# A helical minibinder against a putative Zn peptidase

The binder covers a patch of strands and adjoining loops on a putative Zn peptidase from Eubacteriales. Aliphatic and aromatic side chains lie along the strands, with charged groups and small hydroxyl-bearing residues nearby.

Target sequence: MMNIRVRVKHLVQKYDTRNPYKLAKYLGINIEYKKYSDSTKGYFLKILRNKFIIINDNLSEHEKEIVLAHELGHAILHHNKDIRFIREFTLFPTGCYENEANKFAAELLIDDNDLDEYSIENMSIDQLACYFSVPKELVKYKFDKFF

Starting binder sequence: HETEKERIVRILMNLLNGVFDEFNEVLDEVLARLLKSGELTPAQVKRIVKAVADAQMEIAEEFKRRVEEILSQ

Backbone model:
Amino acid sequence: MMNIRVRVKHLVQKYDTRNPYKLAKYLGINIEYKKYSDSTKGYFLKILRNKFIIINDNLSEHEKEIVLAHELGHAILHHNKDIRFIREFTLFPTGCYENEANKFAAELLIDDNDLDEYSIENMSIDQLACYFSVPKELVKYKFDKFF
Amino acid sequence: HETEKERIVRILMNLLNGVFDEFNEVLDEVLARLLKSGELTPAQVKRIVKAVADAQMEIAEEFKRRVEEILSQ
Repeated sequence: MMNIRVRVKHLVQKYDTRNPYKLAKYLGINIEYKKYSDSTKGYFLKILRNKFIIINDNLSEHEKEIVLAHELGHAILHHNKDIRFIREFTLFPTGCYENEANKFAAELLIDDNDLDEYSIENMSIDQLACYFSVPKELVKYKFDKFF
Repeated sequence: HETEKERIVRILMNLLNGVFDEFNEVLDEVLARLLKSGELTPAQVKRIVKAVADAQMEIAEEFKRRVEEILSQ
């Protein structure tokens, strides 16, 4: 069974960074930017061993980081096909594979090393989002077993 | 707060993007078979997917614009 938190922990330990831009570089993943309307956040493309992440250049820097972390989730977790094309029209899409990529992004972008389980259990989603300075959707994915 | 017009646009855009997701799942399988058979090269697969991605984004933008135009009449 896949433990996404453990996979992210090992990734961060291996490359000594949580920065998704650095991780993409270390993993040999090609990042491209293109301007789109609000209807497209980006897409992931795998062709055999080559992986590409295209990000909507009109997104805020915070949103670009979320999209990149999400697409890294696909690159690391969903590579069992020779061809894989996944287009994102919203920041937090739903579905089996999309939920896994959202969990990956949440585990990567939220560092909870200094917060114990008792503290988490006694905080609301709003309190945790404020504490980590992230959207509530990331908190819901990160701490999904508490909510 | 979302207006009635904005809600209708959102519903129709969600429908269109859902259809594109289903198309892309089938596209992955078709392209993998054409690659394996040697009918397409990896470079051709990349160009086809990029063209599909661009077309879907253009269709989504134009569809949204046309629906909005209709709803303003």

The 73-residue binder meets this surface with two helices. The first lies along the target's Ile83, Phe85 and Arg87, while the second runs from the target's Ile47 past Tyr43 to the loop at Ser37. All structures and binding effects here are computed rather than measured, so they may be mistaken. Each round makes replacements in the parent, the best design so far, and only a variant that ranks higher is carried forward.

## Round 1: N17I and D28S

Together, N17I and D28S in the first helix are predicted to impair binding. Binder Asn17 hydrogen-bonds to target Arg87, which an isoleucine side chain cannot do. Binder Asp28 hydrogen-bonds to the backbone of target Phe85, which the shorter serine may not reach. The variant cannot be placed reliably, and neither replacement can be blamed alone.

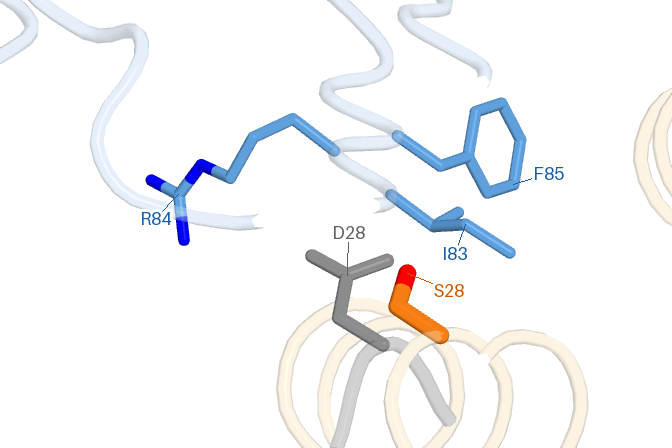
D28S beside target Ile83, Arg84 and Phe85, with the old side chain gray, the new one orange and target residues blue. Each close-up shows one of several predicted models, with close polar atoms joined by dashes; the description keeps to bonds found in a majority of the models.

## Round 2: M57D

M57D, in the second helix, ranks lower than the parent. The methionine rests against target Tyr36, Thr40, Tyr43 and Arg87. Aspartate exchanges that flexible, nonpolar surface for a short, charged group, which may be poorly compensated in this parent, though no dependable model of the complex shows how.

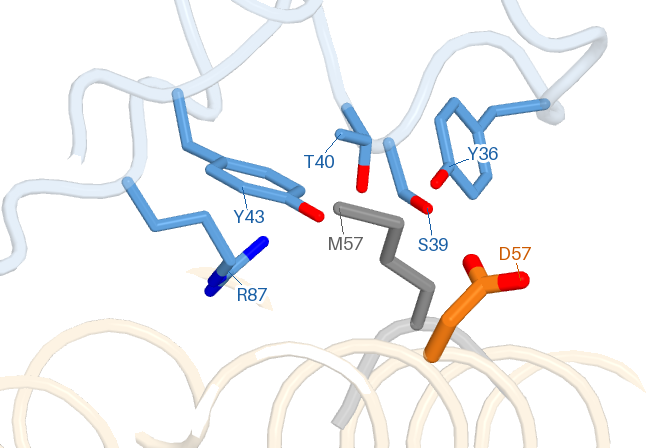
M57D laid onto the parent's pose, near target Tyr36, Thr40, Tyr43 and Arg87.

## Round 3: N24L

The replacement N24L is predicted to impair binding severely. Asn24, on the binder's first helix, lies against target Phe85. Leucine would seem a natural partner for an aromatic ring, yet the variant finds no convincing position. The small polar amide may suit this site better than a branched hydrocarbon.

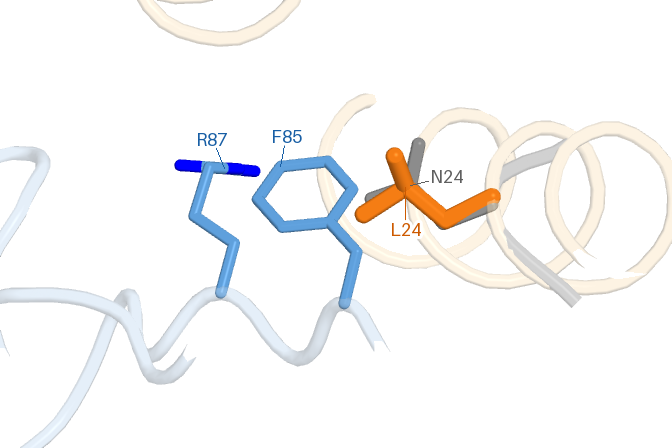
N24L superimposed on the parent's pose, with target Phe85 and Arg87.

## Round 4: D28I

With D28I, the design ranks lower. Binder Asp28 nestles against target Ile83, Arg84 and Phe85 while bonding to the Phe85 backbone. Isoleucine offers nonpolar surface but no side-chain acceptor. Losing that bond is a plausible cost, although the new arrangement is uncertain.

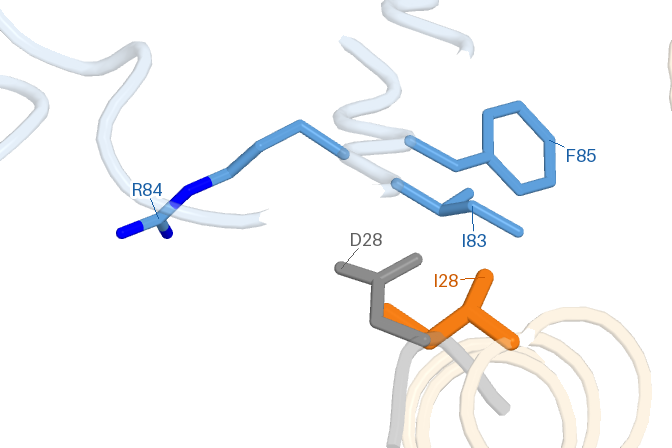
D28I next to target Ile83, Arg84 and Phe85.

## Round 5: V45Y

V45Y ranks far lower. Val45, on the binder's second helix, makes a compact hydrophobic contact with target Ile47. A phenol ring needs much more room and could hold the helix off the strand, but the variant yields no trustworthy complex to confirm this.

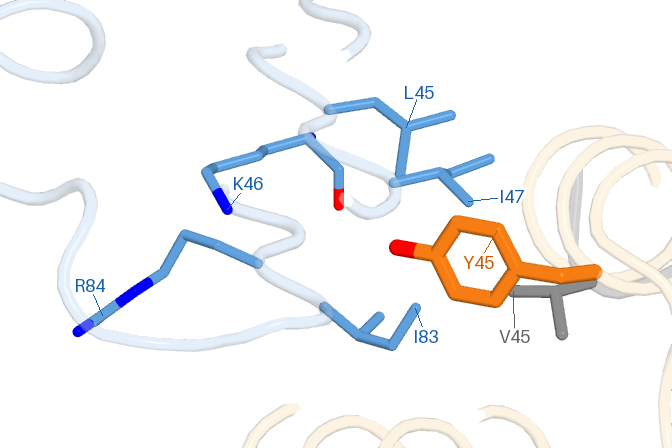
V45Y overlaid on the parent's pose, among target Leu45, Ile47 and Ile83.

## Round 6: D28Y

D28Y is predicted to impair binding greatly. The binder loses the short carboxylate that reaches the backbone of target Phe85, and its placement becomes unclear. Tyrosine can form hydrogen bonds, but its hydroxyl sits beyond a bulky ring, probably too far out to serve the same purpose.

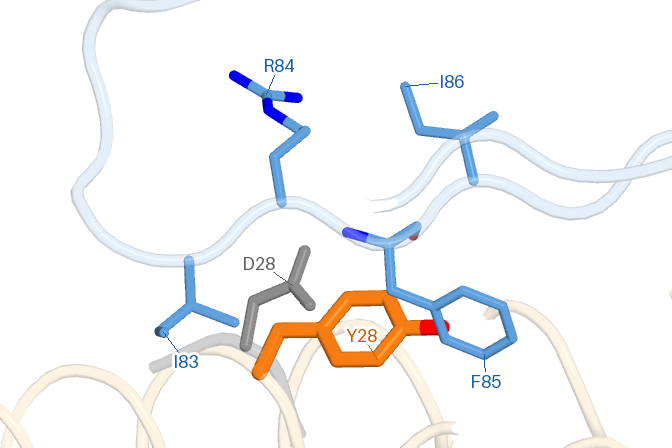
D28Y set onto the parent's pose, alongside target Ile83 through Ile86.

## Round 7: L35Q and V49L

The pair L35Q and V49L ranks far below the parent. Binder Leu35 touches target Leu48 from the first helix, and binder Val49 fits against target Leu45 and Phe85 from the second. Glutamine makes one hydrophobic contact polar, while leucine enlarges the other. Either could be responsible, and no reliable geometry emerges.

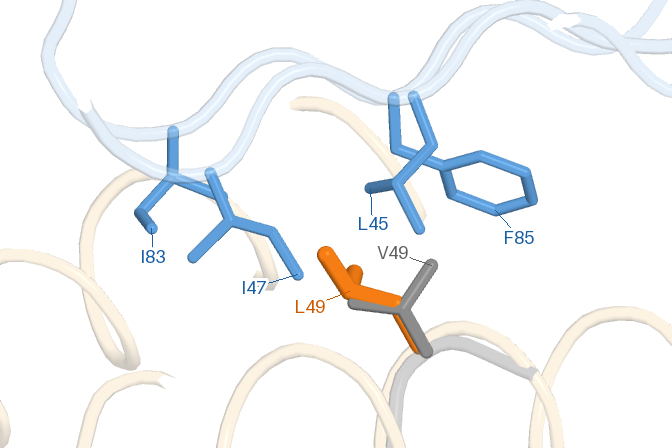
V49L laid onto the parent's pose, with target Leu45, Ile47, Ile83 and Phe85.

## Round 8: N24Y

N24Y is predicted to impair binding sharply. A tyrosine might in principle stack on target Phe85, where binder Asn24 rests, but the complex is left poorly defined. Taken with N24L, this suggests that the position tolerates larger, more hydrophobic side chains badly.

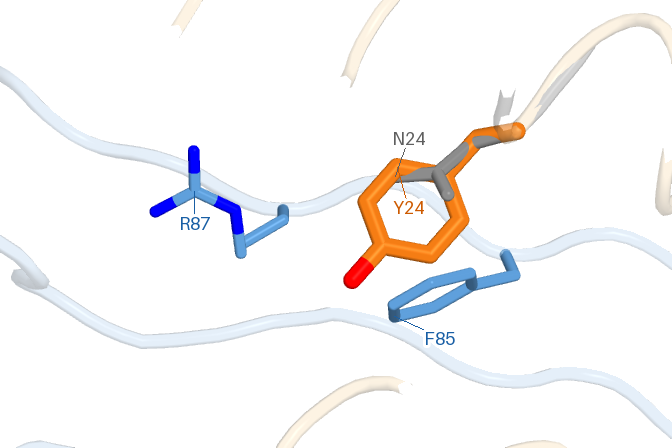
N24Y superimposed on the parent's pose, beside target Phe85 and Arg87.

## Round 9: V45M

The V45M variant ranks far lower. Methionine keeps the nonpolar character with which binder Val45 meets target Ile47, yet no credible bound arrangement results. Since a flexible chain and a rigid ring both fare poorly, valine's compact shape probably matters.

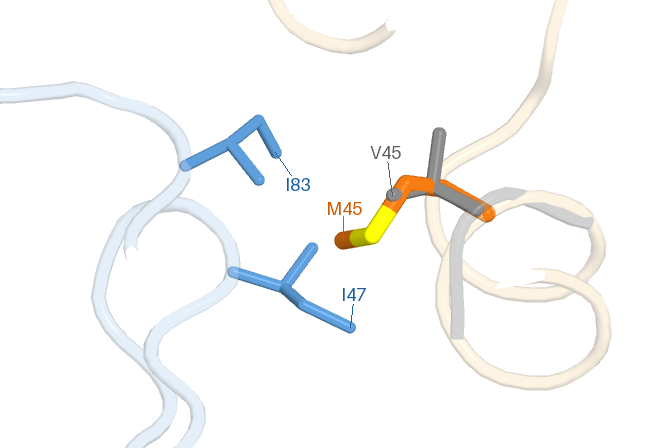
V45M overlaid on the parent's pose, near target Ile47 and Ile83.

## Round 10: A53D and D54P

Combining A53D with D54P is predicted to impair binding heavily. In the second helix, binder Ala53 sits against target Tyr43 and Phe85, while binder Asp54 forms a salt bridge with target Lys34 and a hydrogen bond with target Tyr36. The first replacement puts charge beside aromatic rings. The second removes the carboxylate and may distort the helix. Their effects cannot be separated, and the new contacts are unresolved.

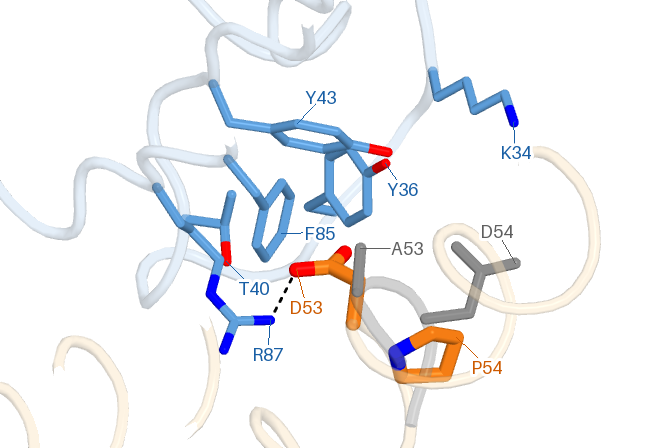
A53D and D54P with target Lys34, Tyr36, Tyr43 and Phe85.

## Round 11: K50E

K50E ranks higher and becomes the parent. Lys50, on the binder's second helix, forms a salt bridge with target Glu32, whereas glutamate leaves like charges close together. That local change does not explain the gain.

Elsewhere, binder Ala32 comes against target Ile83 and binder Met57 against target Ser37, while binder Glu61 loses its hydrogen bond to the Ser37 backbone. A small shift in seating may outweigh the repulsion, which binder Lys46 could also soften by pairing with target Glu32.

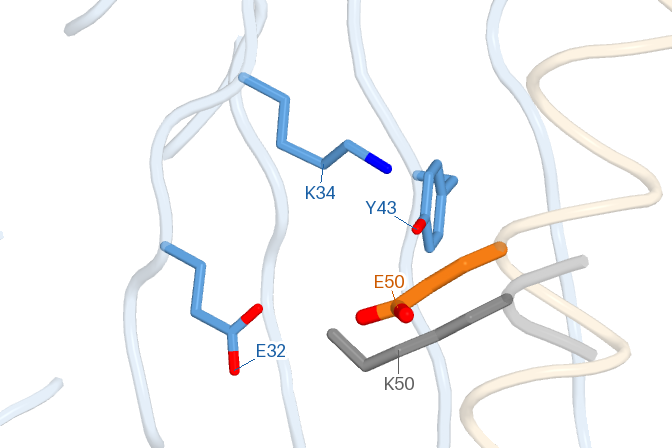
K50E near target Glu32, Lys34 and Tyr43.

## Round 12: D28N

D28N is predicted to impair binding relative to the new parent. Asparagine preserves the contacts with target Ile83, Arg84 and Phe85, including the backbone hydrogen bond. With the shape nearly unchanged, the missing negative charge is a likely cause, given the basic residues along this stretch of the target. Serine, isoleucine and tyrosine lack that charge too.

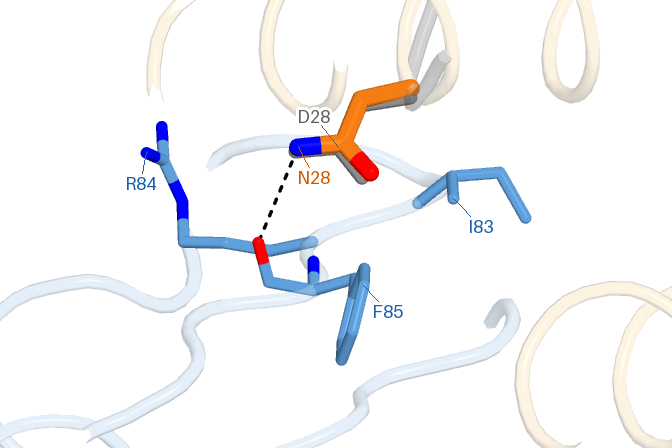
D28N against target Ile83, Arg84 and Phe85.

## Round 13: D21N

The first-helix replacement D21N ranks lower. Binder Asp21 only grazes target Arg87 and Phe89, and asparagine brushes Arg87 alone. Binder Phe20 and Ala60 gain contact with target Phe89, but binder Asn17 loses its hydrogen bond to target Arg87, and binder Met57 leaves target Ser37. The carboxylate may help position the arginine from a distance.

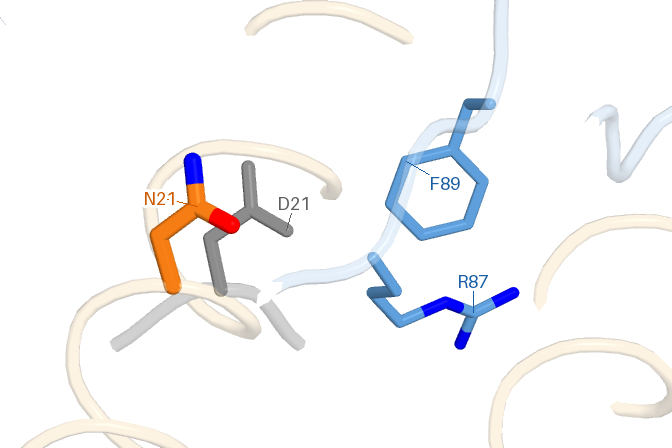
D21N with target Arg87 and Phe89.

## Round 14: K46G and Q56F

Made together, K46G and Q56F rank far lower. On the second helix, binder Lys46 pairs with target Glu32 and lies across target Ile47 and Phe52, while binder Gln56 hydrogen-bonds to target Arg87. Glycine removes a side chain and tends to loosen helices, and phenylalanine cannot supply the amide's bond. Both could contribute to the lack of a well-defined complex.

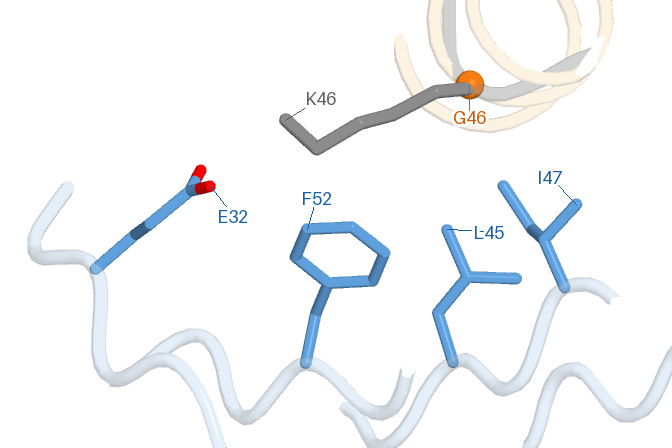
K46G set onto the parent's pose, with target Glu32, Leu45, Ile47 and Phe52.

## Round 15: E29M and Q56S

E29M with Q56S is predicted to impair binding substantially. The salt bridge from binder Glu29 to target Lys81 disappears, as does the hydrogen bond from binder Gln56 to target Arg87. Neither new residue keeps a lasting contact, and binder Leu31 comes away from target Ile83. The large drop plausibly reflects these lost polar partners, in unknown proportion.

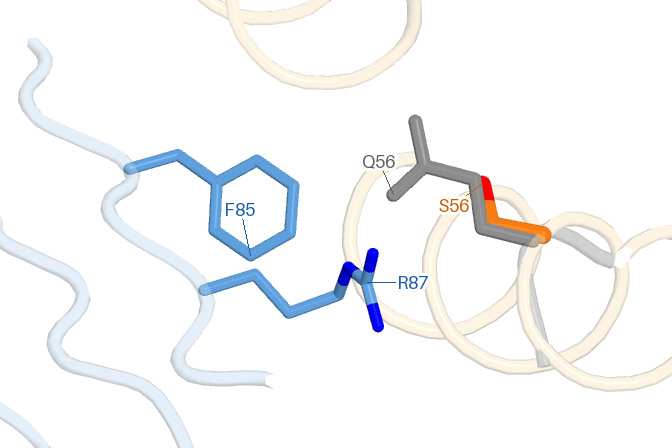
Q56S beside target Phe85 and Arg87.

## Round 16: A32L and M57H

A32L and M57H are jointly predicted to improve binding, and both pass into the parent. On the first helix, binder Ala32 touches only target Ile83, whereas leucine also reaches target Asp82. Histidine keeps the methionine's contacts with target Tyr36 and Ser37, extends to Ser39 and Thr40, and hydrogen-bonds to the Ser37 backbone and the Ser37 and Thr40 hydroxyls.

In exchange, binder Asp28 no longer leans on target Phe85, binder Leu31 draws back from target Ile83, and binder Gln56 loses its bond to target Arg87. Fuller packing and a polar match to the loop may both help, but neither replacement is tested alone.

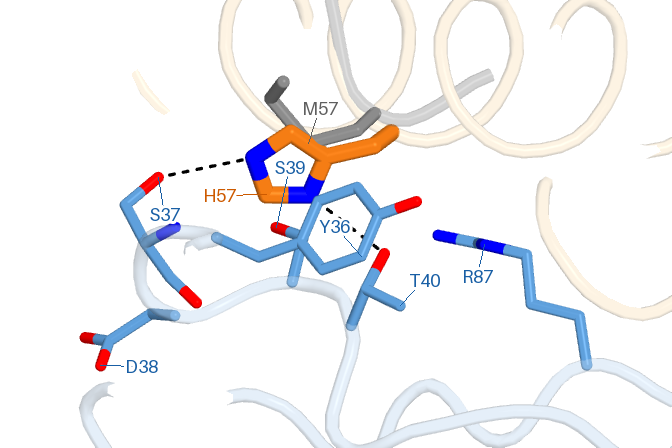
M57H beside target Tyr36 through Thr40 and Arg87.

## Round 17: L31F and E61F

The variant carrying L31F and E61F ranks far lower. Binder Leu31 only skims target Ile83, but binder Glu61 hydrogen-bonds to target Ser37 and Ser39, including the Ser39 backbone. Phenylalanine cannot replace those bonds, and a ring at position 31 may add crowding. The modelled placement is too uncertain to distinguish these causes.

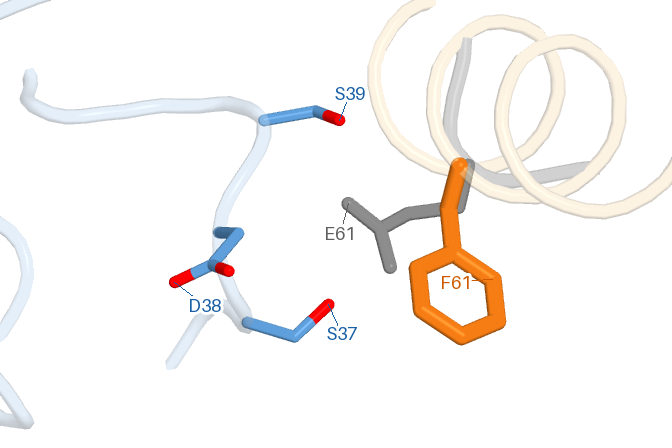
E61F laid onto the parent's pose, near target Ser37, Asp38 and Ser39.

## Round 18: H57D

H57D is predicted to improve binding and is kept. Aspartate retains the histidine's hydrogen bonds to target Ser37 and Thr40 and its contact with target Tyr36, but no longer touches Ser39. Binder Glu61 settles against target Ser37 and gives up its bond to the Ser39 backbone, while binder Ala53 loses contact with target Phe85.

A compact carboxylate may suit the loop's hydrogen-bond donors. However, the same residue ranks lower in round 2, before K50E and A32L are present, so its value appears to depend on the rest of the interface.

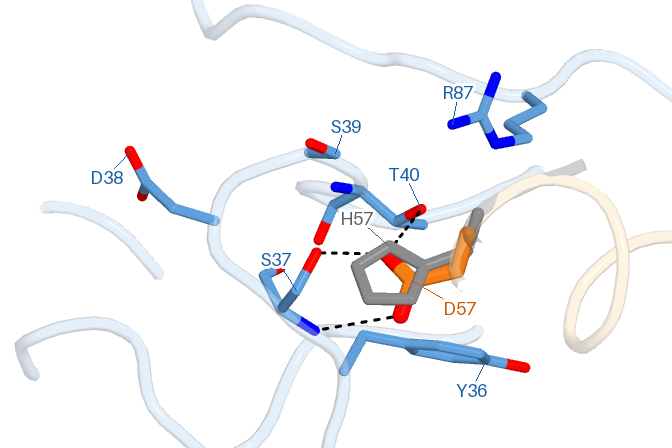
H57D with target Tyr36 through Thr40 and Arg87.

## The design with A32L, K50E and M57D

The best design comes from round 18 and ranks far higher than the start, with a confidently predicted interface. It carries A32L, K50E and M57D, the last reached by way of histidine.

Final binder sequence: HETEKERIVRILMNLLNGVFDEFNEVLDEVLLRLLKSGELTPAQVKRIVEAVADAQDEIAEEFKRRVEEILSQ

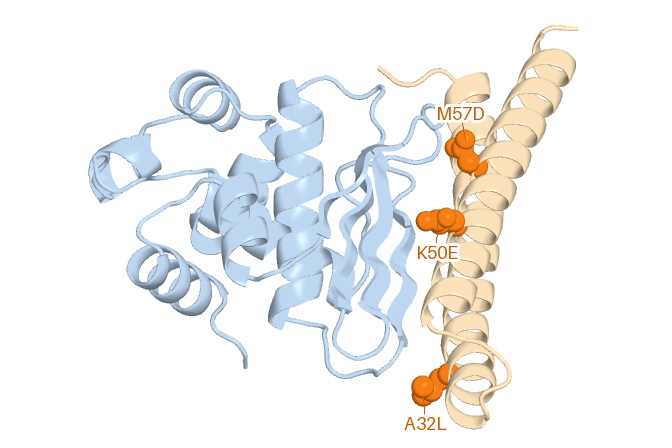
The whole final complex, with the target pale blue, the binder pale orange and side chains that differ from the start as orange spheres.

## What this target wants from a binder

The predictions favor compact nonpolar residues over the target's strands: binder Val45, Val49 and Ala53 facing target Ile47, Leu45, Phe85 and Tyr43. The evidence is most direct for Val45, since the others change only in pairs. Binder Leu32 and Leu35 extend this surface toward target Ile83 and Leu48, while the small amide of binder Asn24 is preferred beside target Phe85.

Around this center, the favored side chains are polar. Binder Asp28 bonds to the target's Phe85 backbone and joins binder Glu29 in pairing with target Lys81. Binder Lys46 and Asp54 pair with target Glu32 and Lys34, and binder Asn17, Asp21 and Gln56 flank target Arg87. The target's loop from Ser37 to Thr40 is best served by hydrogen-bonding groups at binder positions 57 and 61, with Asp57 favored once Glu50 and Leu32 are present.

The predictions disfavor added bulk at binder positions 24 and 45 and loss of negative charge at 21 and 28. Paired replacements also caution against glycine or proline in the second helix and against trading polar partners for hydrophobic ones. Not every salt bridge needs preserving, as K50E shows, and a residue that ranks lower in one parent can merit another try in a later one.